# Fitting a nanobody to a lactococcin 972 family bacteriocin

This site on a lactococcin 972 family bacteriocin from Bacillales poses a mixed chemical problem. A loop carrying tryptophan and isoleucine lies beside strands bearing acidic, basic and aromatic side chains, so a binder has to cover greasy surface without stranding polar groups. All structures and binding outcomes here come from computation, not experiment.

Target: MKKLFISALIAVSALSGLATNAFAFEKAHDSVTEGKTFSSSWQLADQSVGVWEMKYGFNTAWINEDYTHTYHNSLSSTAVVRNDNGTYDNQAGSQKWAKIEVTHNGTKIFYKIKF

Starting nanobody: QVQLVESGGGSVQAGGSLRLSCAASGNISGIDLLGWFRQAPGKEREGVAALKTYSGRQYYADSVKGRFTVSLDNAKNTVYLQMNSLKPEDTALYYCAAEYYDPFFSSKGKGAKIYWGQGTQVTVSA

Structure prediction before any mutation:
Amino acid sequence: MKKLFISALIAVSALSGLATNAFAFEKAHDSVTEGKTFSSSWQLADQSVGVWEMKYGFNTAWINEDYTHTYHNSLSSTAVVRNDNGTYDNQAGSQKWAKIEVTHNGTKIFYKIKF
Amino acid sequence: QVQLVESGGGSVQAGGSLRLSCAASGNISGIDLLGWFRQAPGKEREGVAALKTYSGRQYYADSVKGRFTVSLDNAKNTVYLQMNSLKPEDTALYYCAAEYYDPFFSSKGKGAKIYWGQGTQVTVSA
């Protein structure tokens, strides 16, 4: 079970003129812990119902790809994937899916949502 | 569902150029990859060029790198294949293809689906 990561950067949020909870949140998964290999396509999901969602996996329909897609109902979200070629990300605003899909390489692939 | 309509095929002499067009319509918000396959007689269908709609990243088969360019007009939902320095080996039926995956509408565990156009013939004479 992944724990919510809360940083001590609350004071940084006050510099934006609103004293809000600006904790960076991230949650990560990896293919090995999920028991996944890259012989055929698959997708897994994780969510906080009504708040955020991530879908991540391995696609073989056209190009073999490692992917993370993320969504948040009120904040922007960042989708992250890391494979043996590197770490890649993409961001989208609230109520939109952020998508990152990269050419597959490796046997332990990491998937992350940040917001 | 997604519909794809190709145009721009025809006959040219070696060294010539053609531009293929593919208009996408229907439920297009879930298209992540747009591009082109081709199939020559007696051969398997092969990928030619593709473009990631959200990033603009381009992919090419080695046999066409430097000669073909894929591009997208978002306002028209139309993907193009500019084919320069054409060779007889480029003779094939060219298919527009769209890889569709919309996280709002896909069930858990469902992968991407490919939609295909009907194809447009390109013939390159020596």

Numbering is sequential along each chain, not by an antibody scheme. Target residues are marked as such, and the rest belong to the nanobody. Each mutant is compared with the reference, the best design so far.

## Threonine in place of Leu33

Applied to this binder, threonine here is predicted to be detrimental to binding. Leu33, in CDR1, rests against target Trp62 and Ile63. The shorter, more polar threonine reaches only the tryptophan, probably leaving this hydrophobic loop less well covered.

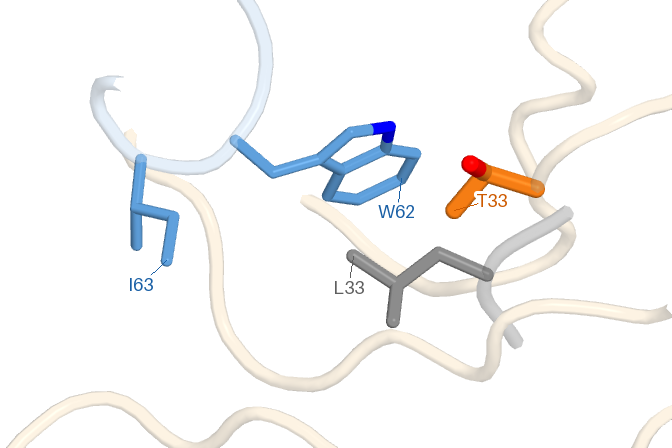
Threonine in place of Leu33 near target Trp62 and Ile63, with the old side chain gray, the new orange and the target blue. These views use one predicted model apiece and draw its polar contacts as dashes; only those that persist from model to model count as bonds in the text.

## Isoleucine in place of Lys52, histidine in place of Gly109

On this prediction, these changes would make binding much weaker. Lys52, in CDR2, forms salt bridges with target Glu65 and Glu101, which isoleucine cannot do, while Gly109, in CDR3, only grazes target Gln43. The lost charge is a plausible cause, but the mutant cannot be placed reliably and neither change is tested alone.

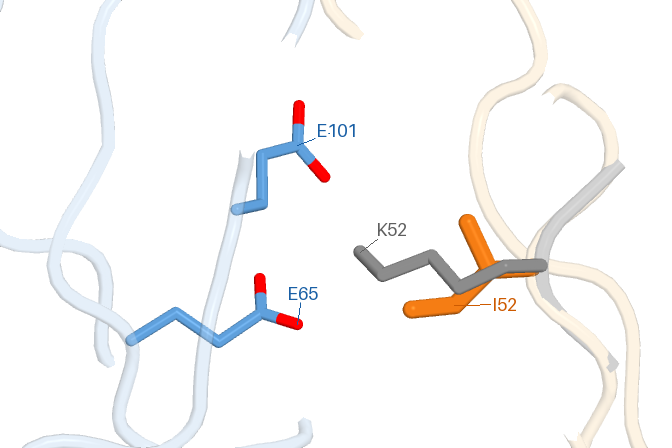
Isoleucine in place of Lys52, overlaid on the earlier pose, near target Glu65 and Glu101.

## Leucine in place of both Glu99 and Ile114

With these CDR3 leucines, predicted binding holds roughly steady, so neither is kept. Leu99 removes a negative charge near target Glu65, but trades a hydrogen bond to target Asn59 and packing on target Trp62 for contact with target Ala61. Leu114 keeps isoleucine's partners. Gains and losses may cancel.

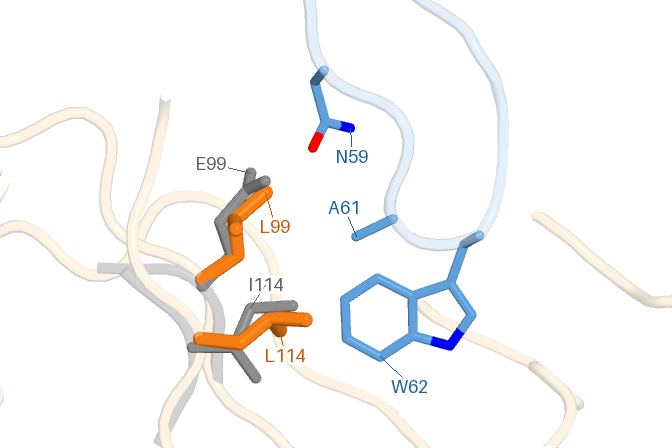
Leucines in place of Glu99 and Ile114 near target Asn59, Ala61 and Trp62, with the old binder overlaid on the new pose.

## Glutamine in place of Tyr54, leucine in place of Glu99

This pair is predicted to be highly beneficial for binding, and the mutant becomes the reference. Tyr54, in CDR2, lies against target Lys99 and hydrogen-bonds to the backbone of target Glu101, whereas glutamine makes no lasting contact. Lys52 takes over that backbone bond, giving up its salt bridge to the same residue. Leu99 now sits against target Trp62 without glutamate's likely repulsion, and Tyr101 gains a hydrogen bond to target Asn59. This mutant alone cannot apportion the credit.

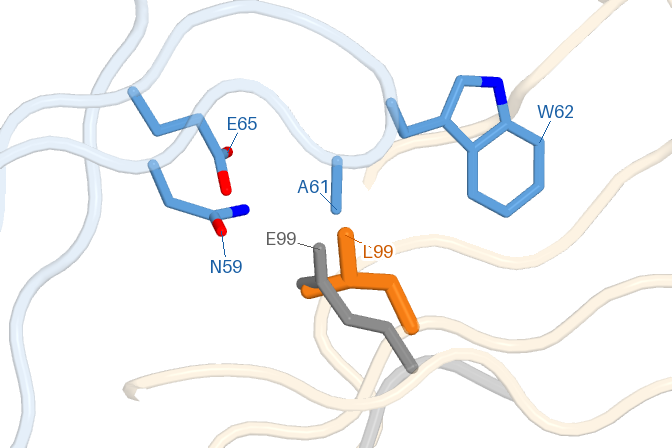
Leucine in place of Glu99 near target Asn59, Ala61, Trp62 and Glu65.

## Proline in place of Gly111

On this prediction, proline would make binding stronger, and it is carried forward. The CDR3 glycine only brushes target Gln43 and Tyr67, while proline's ring settles against target Ser41, Asn59 and Tyr67. It may also stiffen the loop in a useful shape.

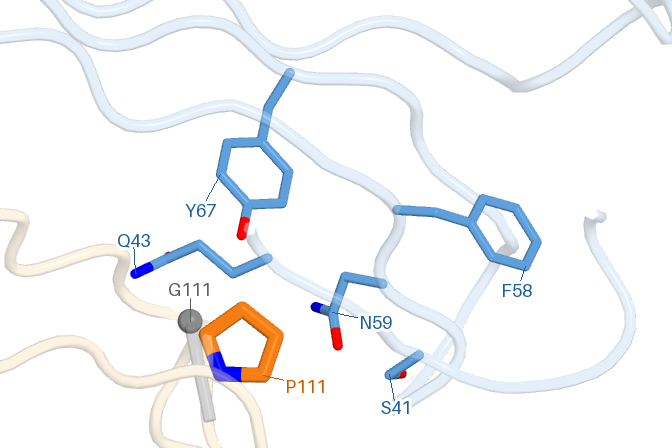
Proline in place of Gly111 near target Ser41, Gln43, Phe58, Asn59 and Tyr67.

## Phenylalanine in place of both Leu34 and Tyr101

With these phenylalanines, predicted binding weakens sharply. Position 34, in CDR1, hardly reaches target Trp62 either way. In CDR3, Phe101 still packs against target Asn59, Tyr67, His69 and Glu101, but loses hydrogen bonds to target Asn59 and Glu65 and a backbone bond to target Lys99. The missing hydroxyl is a likely cause, though Phe34 may contribute.

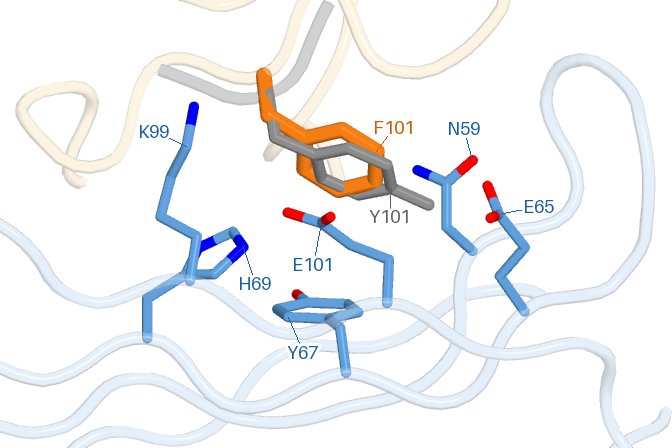
Phenylalanine in place of Tyr101 near target Asn59, Glu65, Tyr67, His69, Lys99 and Glu101.

## Tyrosine in place of Gln54

Restoring tyrosine is predicted to be strongly detrimental to binding. Unlike glutamine, it packs against target Asn90, Lys99 and Glu101, hydrogen-bonding to the last. Elsewhere, Tyr59 loses its hydrogen bond to target Thr103, and Ser106 its backbone bond to target Lys55. Glutamine therefore matters in this background, perhaps because the bulky ring shifts how the whole binder sits.

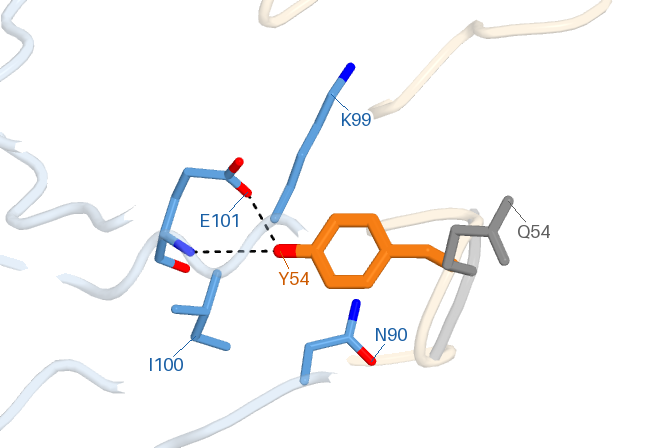
Tyrosine in place of Gln54 near target Asn90, Lys99, Ile100 and Glu101, with the old binder overlaid on the new pose.

## Valine in place of Ala112

On this prediction, valine would make binding much weaker. Both side chains only skim the target near its Asn59, so direct contacts explain little. Branching may distort CDR3, since Ser106 loses its backbone bond to target Lys55.

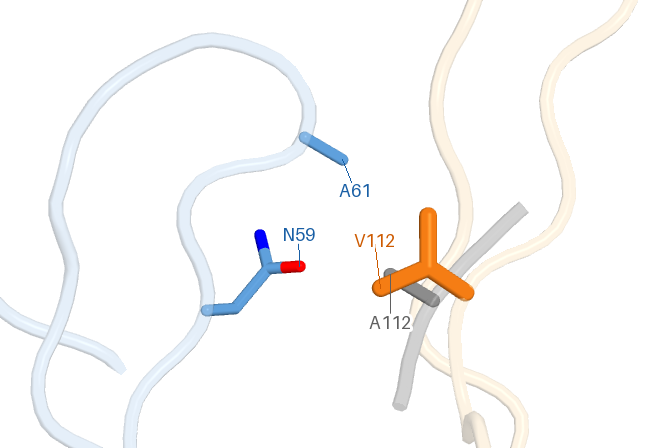
Valine in place of Ala112 near target Asn59 and Ala61.

## Tryptophan in place of Tyr101, glutamine in place of Pro103

With these CDR3 changes, modelled binding weakens greatly. Tryptophan keeps tyrosine's packing but none of its hydrogen bonds. Gln103 exchanges proline's packing on target His69 for a hydrogen bond and loses the backbone bond to target Lys55. Either change could be responsible.

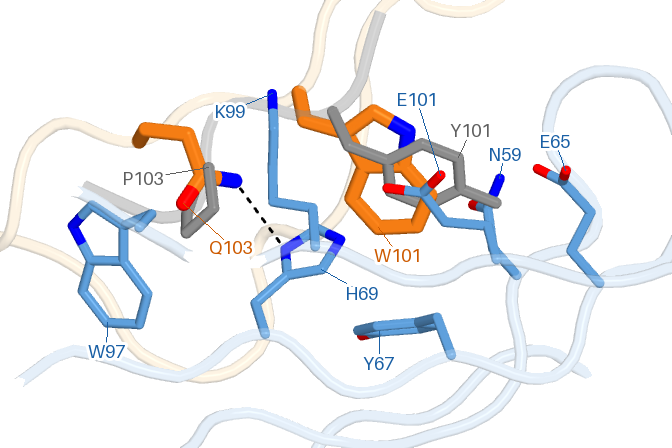
Tryptophan in place of Tyr101 and glutamine in place of Pro103 near target Asn59, Glu65, Tyr67, His69, Trp97, Lys99 and Glu101.

## Threonine in place of Ser107

Applied to this binder, threonine is predicted to be about neutral for binding, and serine stays. Both make only glancing contact from CDR3 to target Gln43, so the extra methyl seems to have little to do.

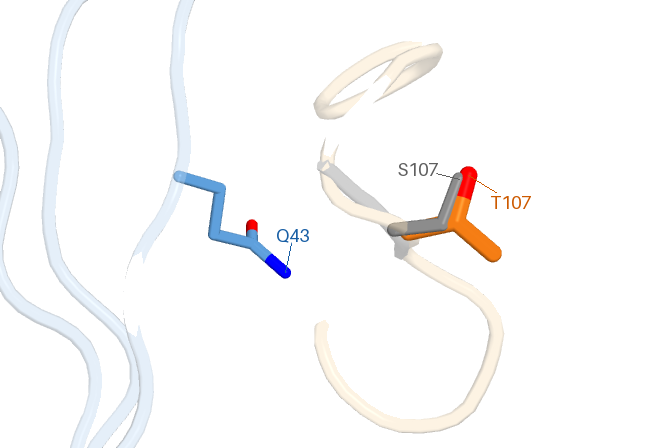
Threonine in place of Ser107 near target Gln43.

## Leucine in place of Gly35, tryptophan in place of Leu99

On this prediction, the pair would make binding far weaker. Gly35, in CDR1, just reaches target Trp62, and Leu99 lies against it. Enlarging both may crowd out the target's tryptophan, but the mutant has no trustworthy pose to confirm this.

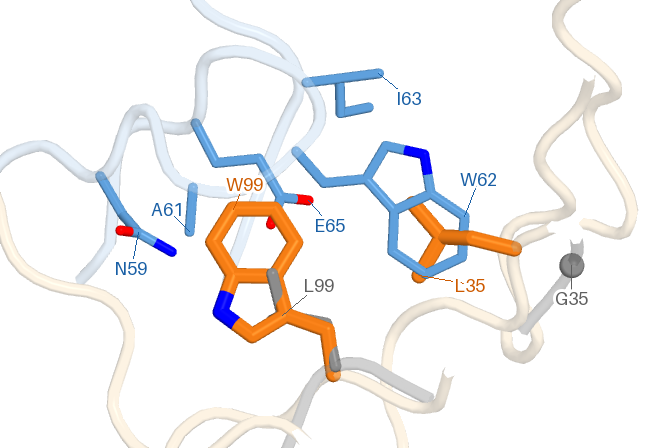
Leucine in place of Gly35 and tryptophan in place of Leu99, overlaid on the earlier pose, near target Asn59, Ala61, Trp62, Ile63 and Glu65.

## Valine in place of Phe104, aspartate in place of Lys108

With these CDR3 changes, predicted binding improves, and both enter the reference. Position 104 stays marginal to target Lys55 and Trp97. Lys108 only brushes the target, whereas aspartate accepts a hydrogen bond from the backbone of target Gln43. That bond may explain the gain, though valine's share is unknown.

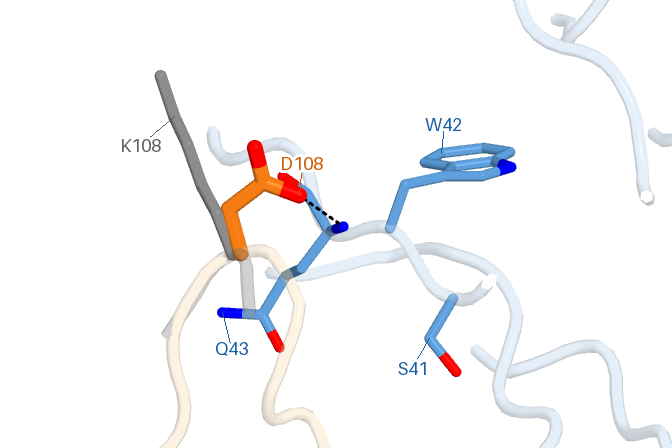
Aspartate in place of Lys108 near target Ser41, Trp42 and Gln43.

## Proline in place of Asp32

Proline here is predicted to be very detrimental to binding, even though it removes a negative charge near target Glu65 and Glu101. It makes almost no contact, and Ser106 loses its hydrogen bonds to target Gln43 and Lys55. Constraining the CDR1 backbone may disturb the wider fit.

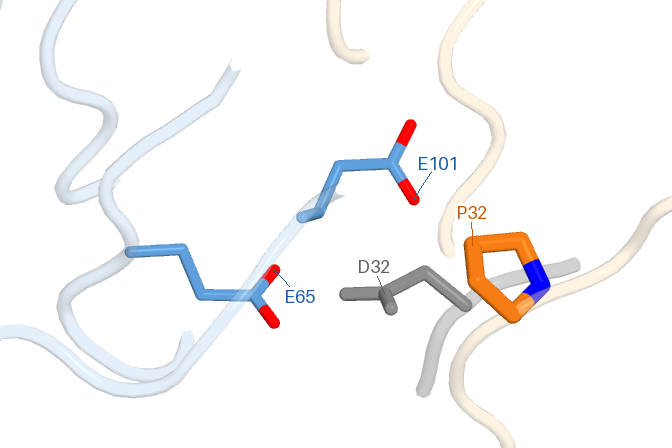
Proline in place of Asp32 near target Glu65 and Glu101.

## Threonine in place of Leu33, tyrosine in place of Gln54

On this prediction, the combination would make binding much weaker, in line with each change alone. Threonine again misses target Ile63, and tyrosine returns to target Asn90 and Lys99. New salt bridges, from Asp32 to target Lys99 and from Lys52 to target Glu101, evidently do not compensate.

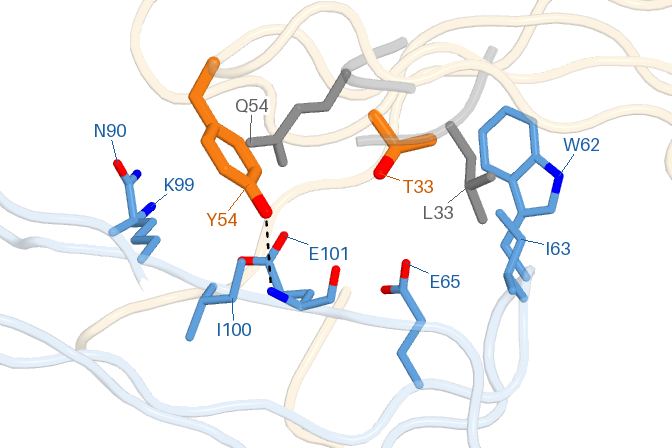
Threonine in place of Leu33 and tyrosine in place of Gln54 near target Trp62, Ile63, Glu65, Asn90, Lys99, Ile100 and Glu101.

## Isoleucine in place of Tyr101

With isoleucine, predicted binding weakens severely. The packing partners and backbone bond remain, but the hydrogen bonds to target Asn59 and Glu65 disappear, and Ser106 and Asp108 lose backbone bonds too. Phenylalanine and tryptophan also lose those two side-chain bonds, suggesting that this polar patch needs tyrosine's hydroxyl.

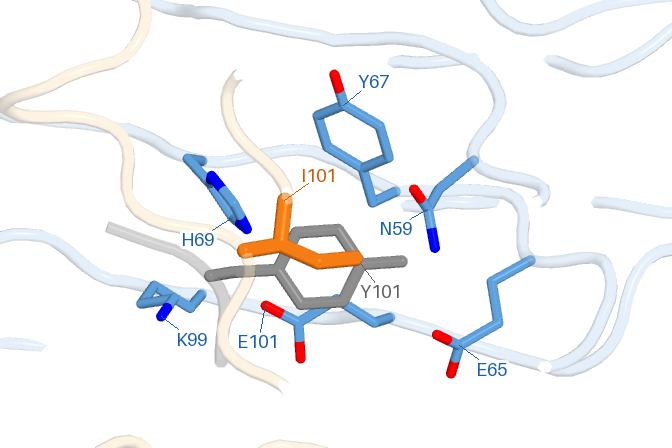
Isoleucine in place of Tyr101 near target Asn59, Glu65, Tyr67, His69, Lys99 and Glu101.

## What this target wants

The best design carries Gln54, Leu99, Val104, Asp108 and Pro111. It has a confidently modelled interface and is predicted to bind far better than the start.

Final nanobody: QVQLVESGGGSVQAGGSLRLSCAASGNISGIDLLGWFRQAPGKEREGVAALKTQSGRQYYADSVKGRFTVSLDNAKNTVYLQMNSLKPEDTALYYCAALYYDPVFSSDGKPAKIYWGQGTQVTVSA

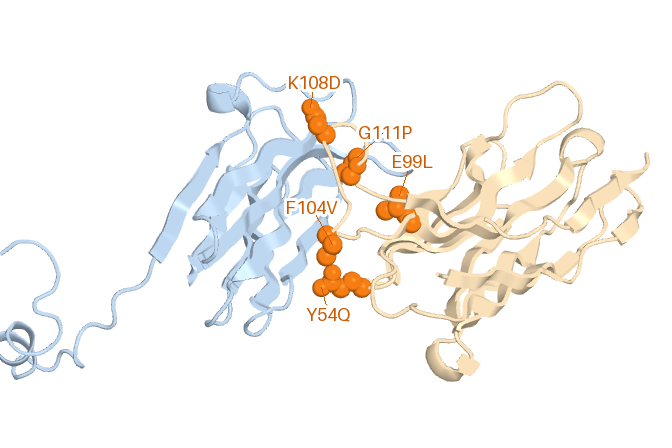
The final complex, with the target pale blue, the binder pale orange and the changed side chains as orange spheres.

The predictions favor a snug hydrophobic cradle for target Trp62, built from Leu33, Phe37, Ala50, Ala97 and Leu99, with Leu33 and Tyr59 covering target Ile63. On the strands, they favor tyrosine at 101 for both packing and hydrogen bonding, and a compact proline at 111. Less firmly, they support a positive charge at 52 facing target Glu65, proline at 103, and a hydrogen-bond acceptor at 108 that joins Ser106 in holding target Gln43.

They argue against tyrosine at 54, threonine at 33, valine at 112, proline at 32, and enlarging 35 and 99 together. Judge each change by the whole interface, since an added contact or a removed like charge can still accompany weaker predicted binding.